# Design review: a minibinder against an Acidobacteriota DUF3455 protein

The surface this binder covers combines an exposed β-strand edge, an adjoining hydrophobic patch and a glycine-rich loop, with two arginines nearby. It belongs to the target, a DUF3455 domain-containing protein from Acidobacteriota. Nothing here is measured in a lab: both the structures and the effects of mutations are computed predictions.

Target sequence: MFKLGFKLKLTRALALLALCTFTGLAQEPEPINETKQAVEVNYRAQDLPPACDALKPPSDQVAMFRLYAAGTQNYRWNGTTWIFVEPVATLYADAKYHNKVGMHYAGPTWETNFGTKVTAARVTACTPEATAIPWLLLQVNKTDGPGGILTATTYIQRINTKGGLMPTAPGAIVGATAEVPYTTEYIFFRAKN

Starting binder, 63 residues: MEDFNFDIDYTEKELKELVRIFILNGIKQKFYKEKKEVTKEDIDKYISKLPLDLQNVYYYVLQ

In the starting design, a short binder strand pairs with the target's strand edge, D3 and N5 making backbone hydrogen bonds to target R66 and M64. A loop carrying I8 and Y10 leads into helix 1. That helix sets E14, E17 and L18 against target I149, rests F22 on target F65, L67 and A93, and continues past target N99 and K100.

Each step mutates the parent, meaning the best design so far, and is judged against it. Residues belong to the binder unless marked as the target's.

## Helix 1 and the N-terminus

Step 1 is E17Q, and its predicted consequence for complex formation is a large loss. In the parent, E17 lies against target G148 and hydrogen bonds to the backbone of target I149. The variant cannot be placed reliably on the target. Glutamine is nearly the same size but neutral, so a side chain this long may need its charge to sit well beside that loop. The starting design remains the parent.

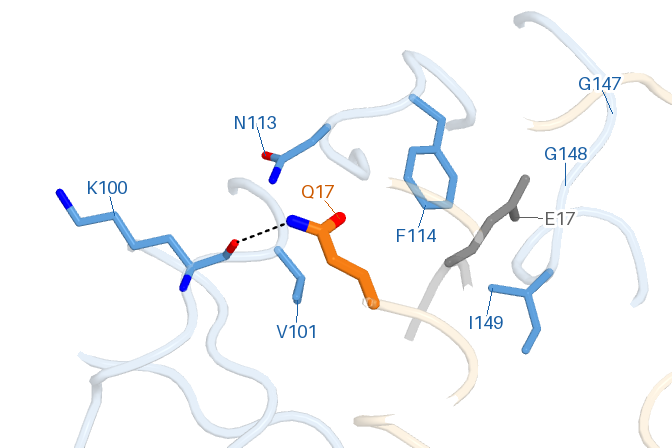
E17Q, with the old side chain in gray, the new one in orange, and target residues including F114, G148 and I149 in blue. Each close-up shows one of several predicted models, with close polar atoms joined by dashes; the text counts only contacts that most of the models share.

Step 2 introduces E2W, and predicted affinity for the target improves. E2 rests on target Y43, whereas W2 has no consistent partner, so its own contacts do not explain the gain. The binder shifts: the D9 backbone bonds to target R190, Y10 reaches target M64 and E14 meets target G148, while I8 leaves target R190. The benefit may come from this new seating. E2W is carried forward.

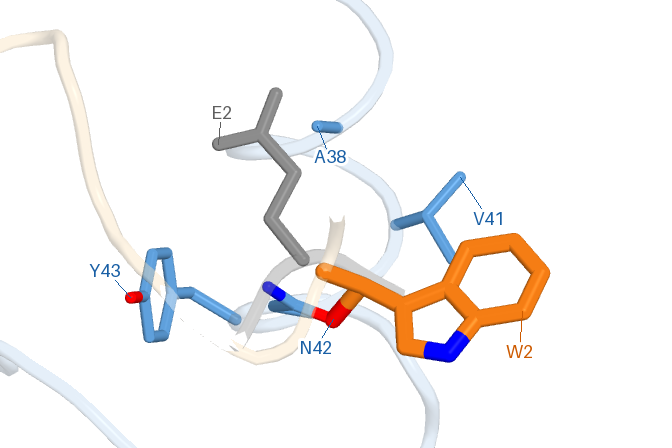
E2W beside target A38, V41, N42 and Y43.

In step 3, the G26L variant's modelled grip on the target is far looser than before. G26 only grazes target N99, and with leucine no dependable binding arrangement emerges. The helix may pass too close to the target here to admit a bulky side chain. Glycine stays.

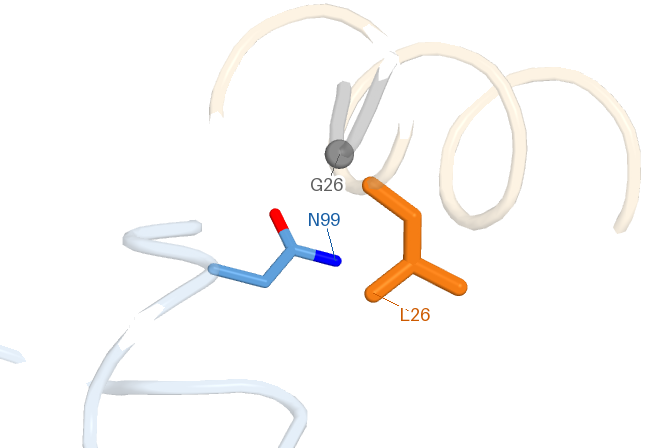
G26L near target N99, with the variant laid onto the parent's pose.

## The strand, the loop and the approach to target I149

In the Y10V+N56V variant of step 4, the predicted interaction is greatly weakened. The parent's Y10 spans target M64 and I149, while N56, in helix 3, has no regular contact. The variant's position is unresolved. Valine is plausibly too short to bridge those two hydrophobic side chains, but the mutations are not tested separately. Neither is kept.

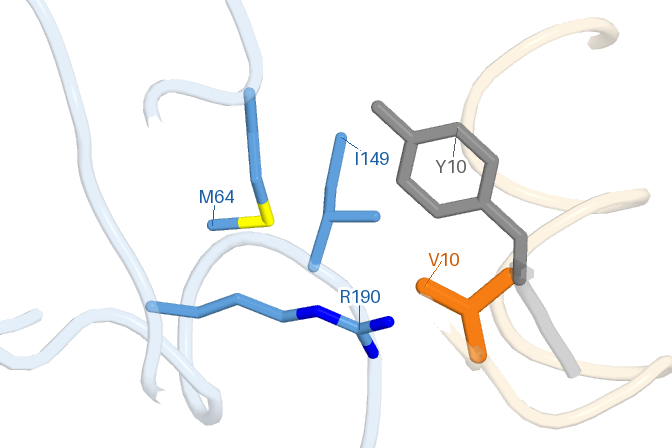
Y10V near target M64, I149 and R190, with the variant laid onto the parent's pose.

Step 5, D9E+Y10E, brings a large predicted loss in complex formation. Beforehand, D9 touches target K9 and bonds through its backbone to target R190, and Y10 covers target M64 and I149. Afterwards there is no trustworthy placement to inspect. A carboxylate would suit the tyrosine's nonpolar surroundings poorly, though D9E may also contribute. The pair is dropped.

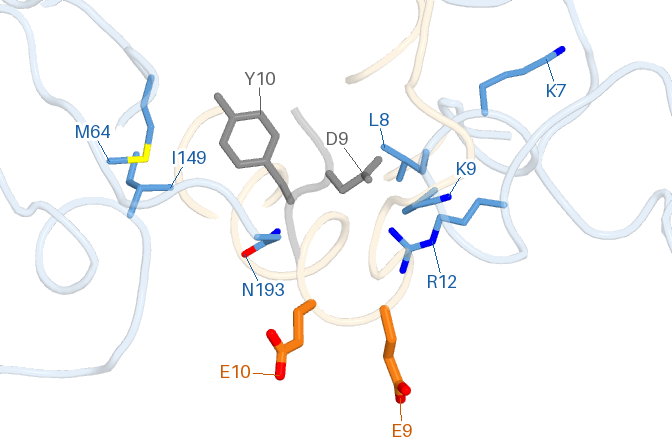
D9E+Y10E overlaid on the parent's pose, near target K9, M64 and I149.

Step 6 introduces N5D+D7I, and computed affinity worsens sharply. N5 contacts target Y43 and M64 and hydrogen bonds to the backbones of target A63 and M64, while D7 has no stable partner. The variant finds no clear seat. Aspartate lacks the amide donor of asparagine, which could undo the bond to target A63, but an effect of D7I on the loop cannot be excluded. The parent stands.

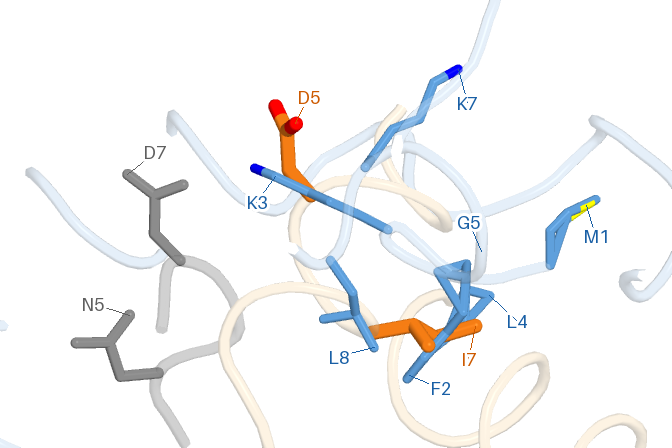
N5D+D7I overlaid on the parent's pose, near target residues including K3, L4 and K7.

In step 7, the L18Y variant's predicted grip is looser than before. Leucine and tyrosine both lie against target I149, but the binder moves, K13 loses target G147, and the F22 backbone gains a bond to target N99. The larger, more polar ring finds no additional partner and may fit this space less well. L18 is retained.

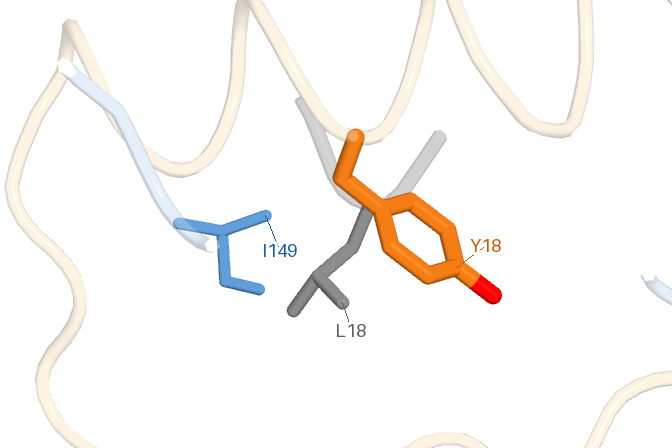
L18Y beside target I149.

In the F6N variant of step 8, the modelled interaction is weakened. The binder's F6 has no lasting target contact, whereas N6 touches target L10 in a shifted pose. That added contact does not account for a loss; perhaps the phenylalanine supports the binder's own loop. F6N is set aside.

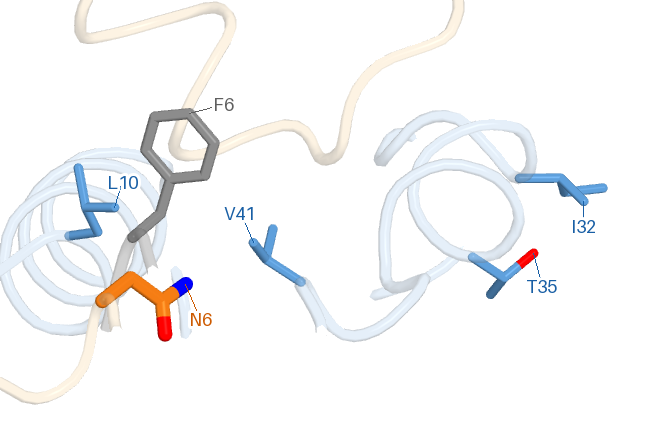
F6N with target L10, I32, T35 and V41.

## Along the face of helix 1

Step 9 is F22W, and the computed consequence for complex formation is a large loss. Tryptophan keeps the phenylalanine's contacts with target F65, L67 and A93 and adds target I149. The binder shifts, however: Y10 leaves target M64 and E14 leaves target G148, while I8 regains target R190. The bigger ring seems to fit only at the expense of neighboring contacts. F22 stays.

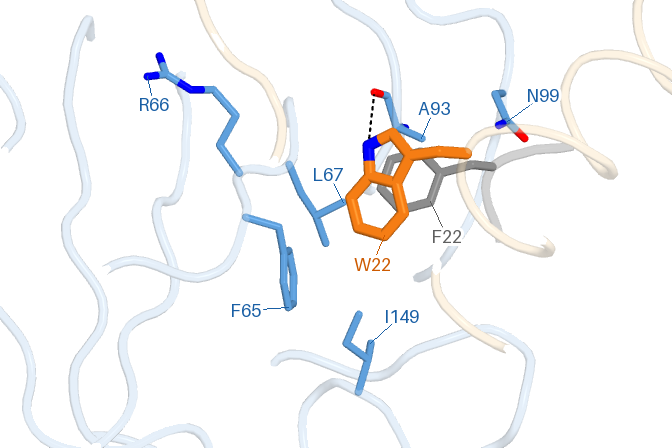
F22W among target F65, L67, A93 and I149.

Step 10 introduces E17G, and predicted affinity improves. The glutamate's packing against target G148 and I149 and its bond to the latter's backbone give way to a glancing touch. As the binder resettles, D3 trades target Y68 for a salt bridge with target R66, N25 reaches target F114, and E14 leaves target G148. Removing the side chain may let the helix settle more favorably against the glycine-rich loop, whereas glutamine removes the charge and leaves the bulk. E17G joins E2W in the parent.

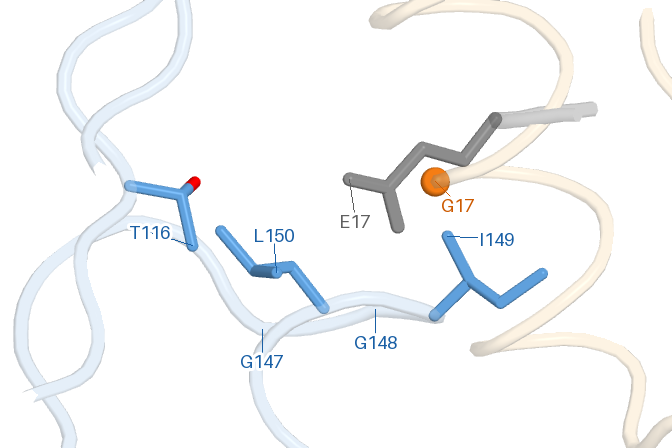
E17G beside target G147, G148, I149 and L150.

In step 11, the N25S variant's grip is expected to be looser than before. N25 bonds to target N113 and the backbone of target K100, and leans on target F114. Serine keeps only the bond to target N113 and touches target V101. Neighbors adjust, with L24 meeting target F114 and I21 replacing F22 on target V101, but apparently cannot make up for the shorter reach. N25 is kept.

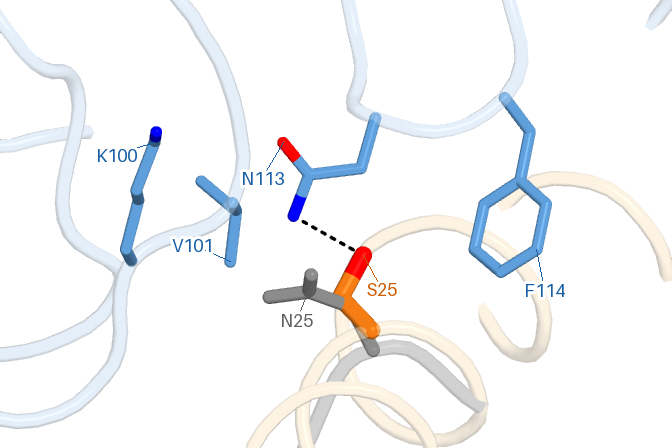
N25S with target K100, V101, N113 and F114.

In the K30I variant of step 12, the predicted interaction is greatly weakened. Neither residue makes a persistent target contact, and although the pose changes, the contacts offer no explanation. A β-branched, nonpolar residue might disturb the helix or the binder's fold. The parent is unchanged.

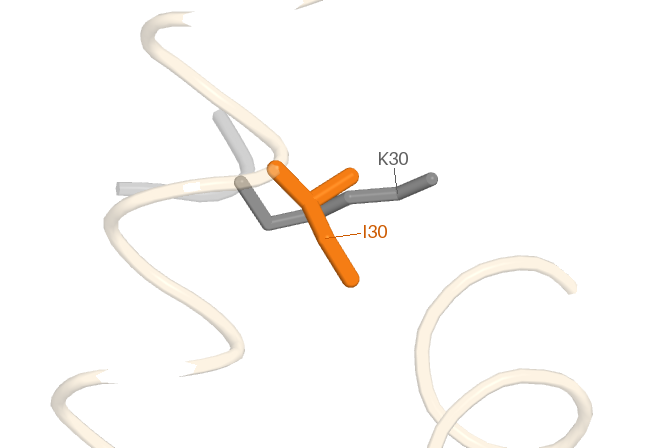
K30I, with no target residue close enough to be drawn.

Step 13, K13E, gives a predicted loss in complex formation. K13 rests against target G147, while glutamate only brushes target G147, G148 and I149. In the altered pose, D3 gives up its salt bridge to target R66 for contact with target Y68, and F22 loses target L67 and V101. Lysine's long, positive side chain may suit the loop's backbone carbonyls better than an acid does. K13 remains.

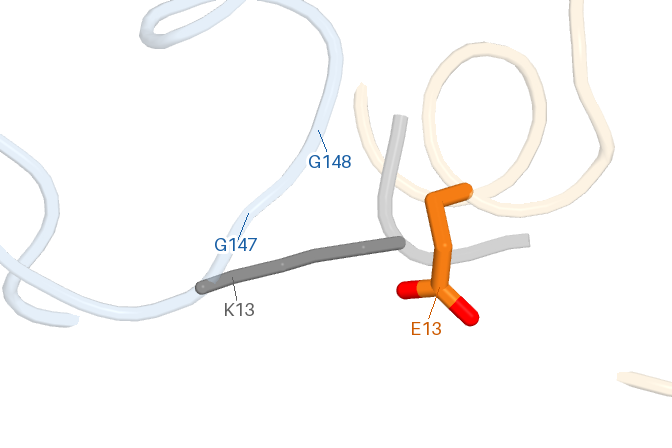
K13E near target G147 and G148, with the parent laid onto the new pose.

## The target's arginines and hydrophobic patch

Step 14 introduces D3N, and computed affinity worsens. The backbone pairing with target R66 survives, but the neutral amide cannot form the salt bridge and turns to target Y68. W2, which in this parent lies on target A93 and N99, moves to target Y43, A63 and F65, and I21 loses target T112. The charge at position 3 appears to help hold the binder's orientation. D3N is not kept.

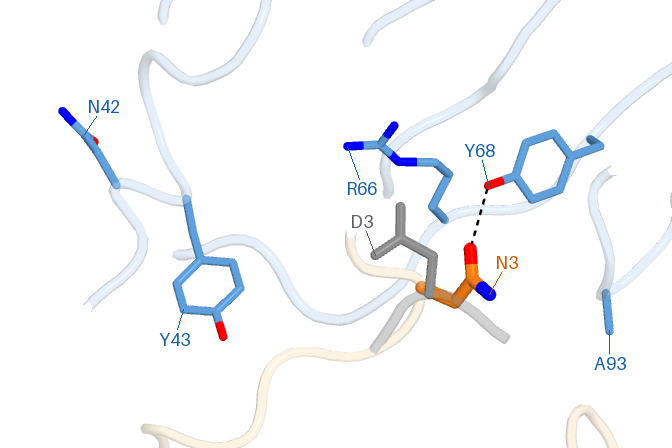
D3N with target Y43, R66 and Y68.

Step 15 tries L18Y on the parent that now carries G17, and the modelled grip is far looser than before. Position 18 still contacts target I149. However, F4 slips from target F65 to target I149 and Y10 loses its bond to the backbone of target M64, although N25 gains one to target N99. A loss in both backgrounds suggests that tyrosine crowds a space suited to leucine. L18 stays.

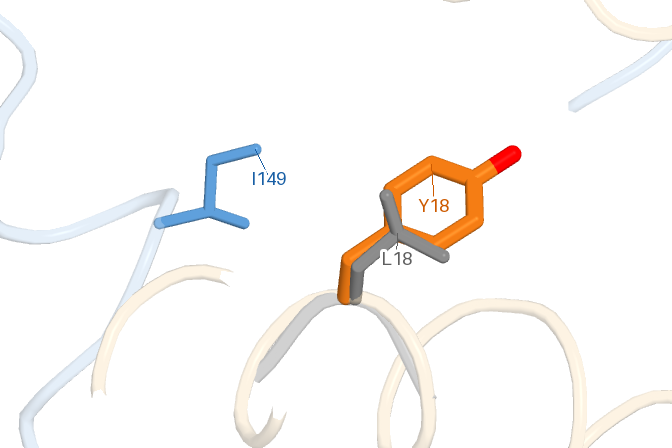
L18Y and the neighboring target I149.

In the F22Y variant of step 16, the predicted interaction is greatly weakened. Tyrosine gains a hydrogen bond to the backbone of target R66 and holds target F65 and A93, but loses target L67 and V101. The accompanying shift takes W2 off target A93 and N99 and ends D3's packing on target R66. Together with F22W, this implies a site with little tolerance for anything larger than phenylalanine, which is retained.

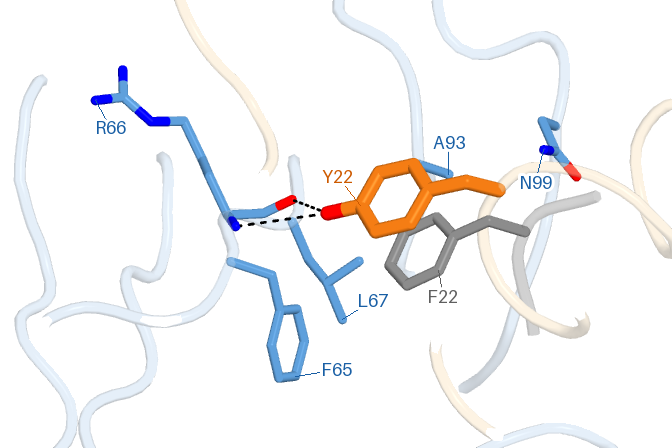
F22Y among target F65, R66, L67 and A93, with the parent laid onto the new pose.

Step 17 is D9E+E14D, and its predicted consequence for complex formation is a gain. Position 9 keeps its backbone bond to target R190 but releases target K3 and N193. Position 14 gives up target A152 and a salt bridge with target R190, stays against target I149, and now bonds to that residue's backbone. The binder shifts, bringing N56 onto target F6. The shorter acid may be well placed to engage the loop backbone, but neither mutation is tested alone. Both are carried forward.

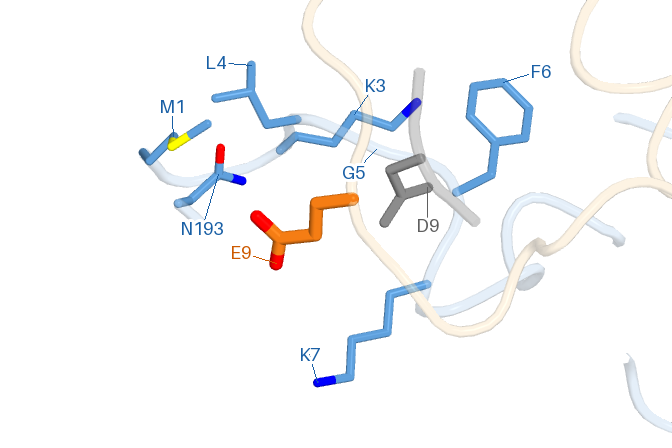
D9E near target K3, F6, K7 and N193.

Step 18 introduces D3N+D14E, and predicted affinity worsens sharply. N3 again exchanges the salt bridge with target R66 for contact with target Y68. E14 recovers its salt bridge to target R190 but loses the bond to the backbone of target I149. W2 also leaves target A93 and N99, and I8 leaves target M64. The drop exceeds that of D3N alone, which hints that D14 matters, although the parents differ. Both mutations are discarded.

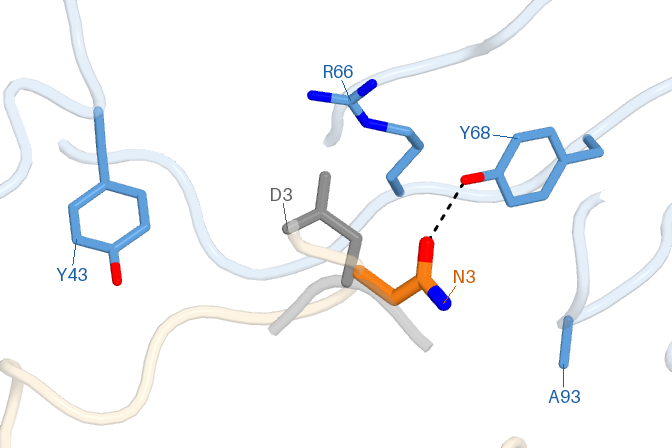
D3N with target Y43, R66, Y68 and A93.

## The whole interface

The best design is the one from step 17, carrying E2W+D9E+E14D+E17G. It is predicted to bind far better than the starting design, and its interface is modelled with confidence.

Final binder: MWDFNFDIEYTEKDLKGLVRIFILNGIKQKFYKEKKEVTKEDIDKYISKLPLDLQNVYYYVLQ

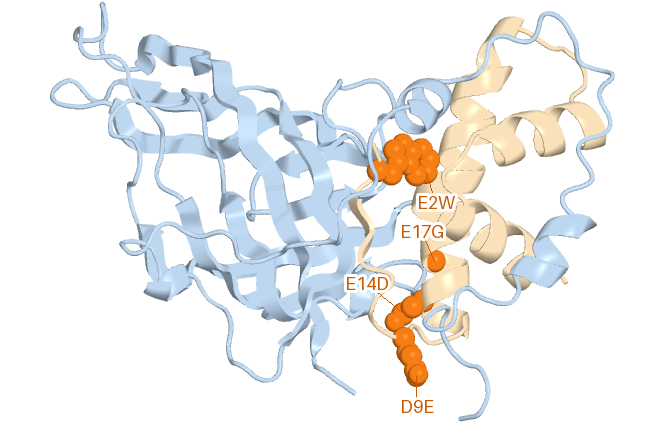
The final complex, with the target in pale blue, the binder in pale orange and the side chains that differ from the start as orange spheres.

Along the target's strand edge, the predictions favor backbone pairing with target M64 and R66, an acid at position 3 for the salt bridge, and F4 against target F65. N5 and an aromatic Y10 also look worth preserving, though the evidence comes only from paired mutations. Tryptophan is preferred to glutamate at position 2, where it ends up on target A93, D94 and N99.

On the hydrophobic patch, they favor closely fitted nonpolar side chains: phenylalanine at 22 for target F65, L67, A93 and V101, and leucine at 18 for target I149. Beside the glycine-rich loop, they favor lysine at 13, glycine at 17 and, together with E9, aspartate at 14. Further along the helix, asparagine at 25 supplies hydrogen bonds, and G26 and K30 are best left in place. L15, N56, V57 and Y60 gather around target F6, a contact no step tests on its own.

The changes predicted to hurt are larger rings at 18 or 22, bulk at 26, glutamine at 17, a neutral amide at 3, an acid at 13 and a shortened side chain at 25. Positions without a target contact also call for care, as F6N and K30I show. An added contact is no assurance of better predicted binding here, since several arrive with a shift that breaks contacts elsewhere.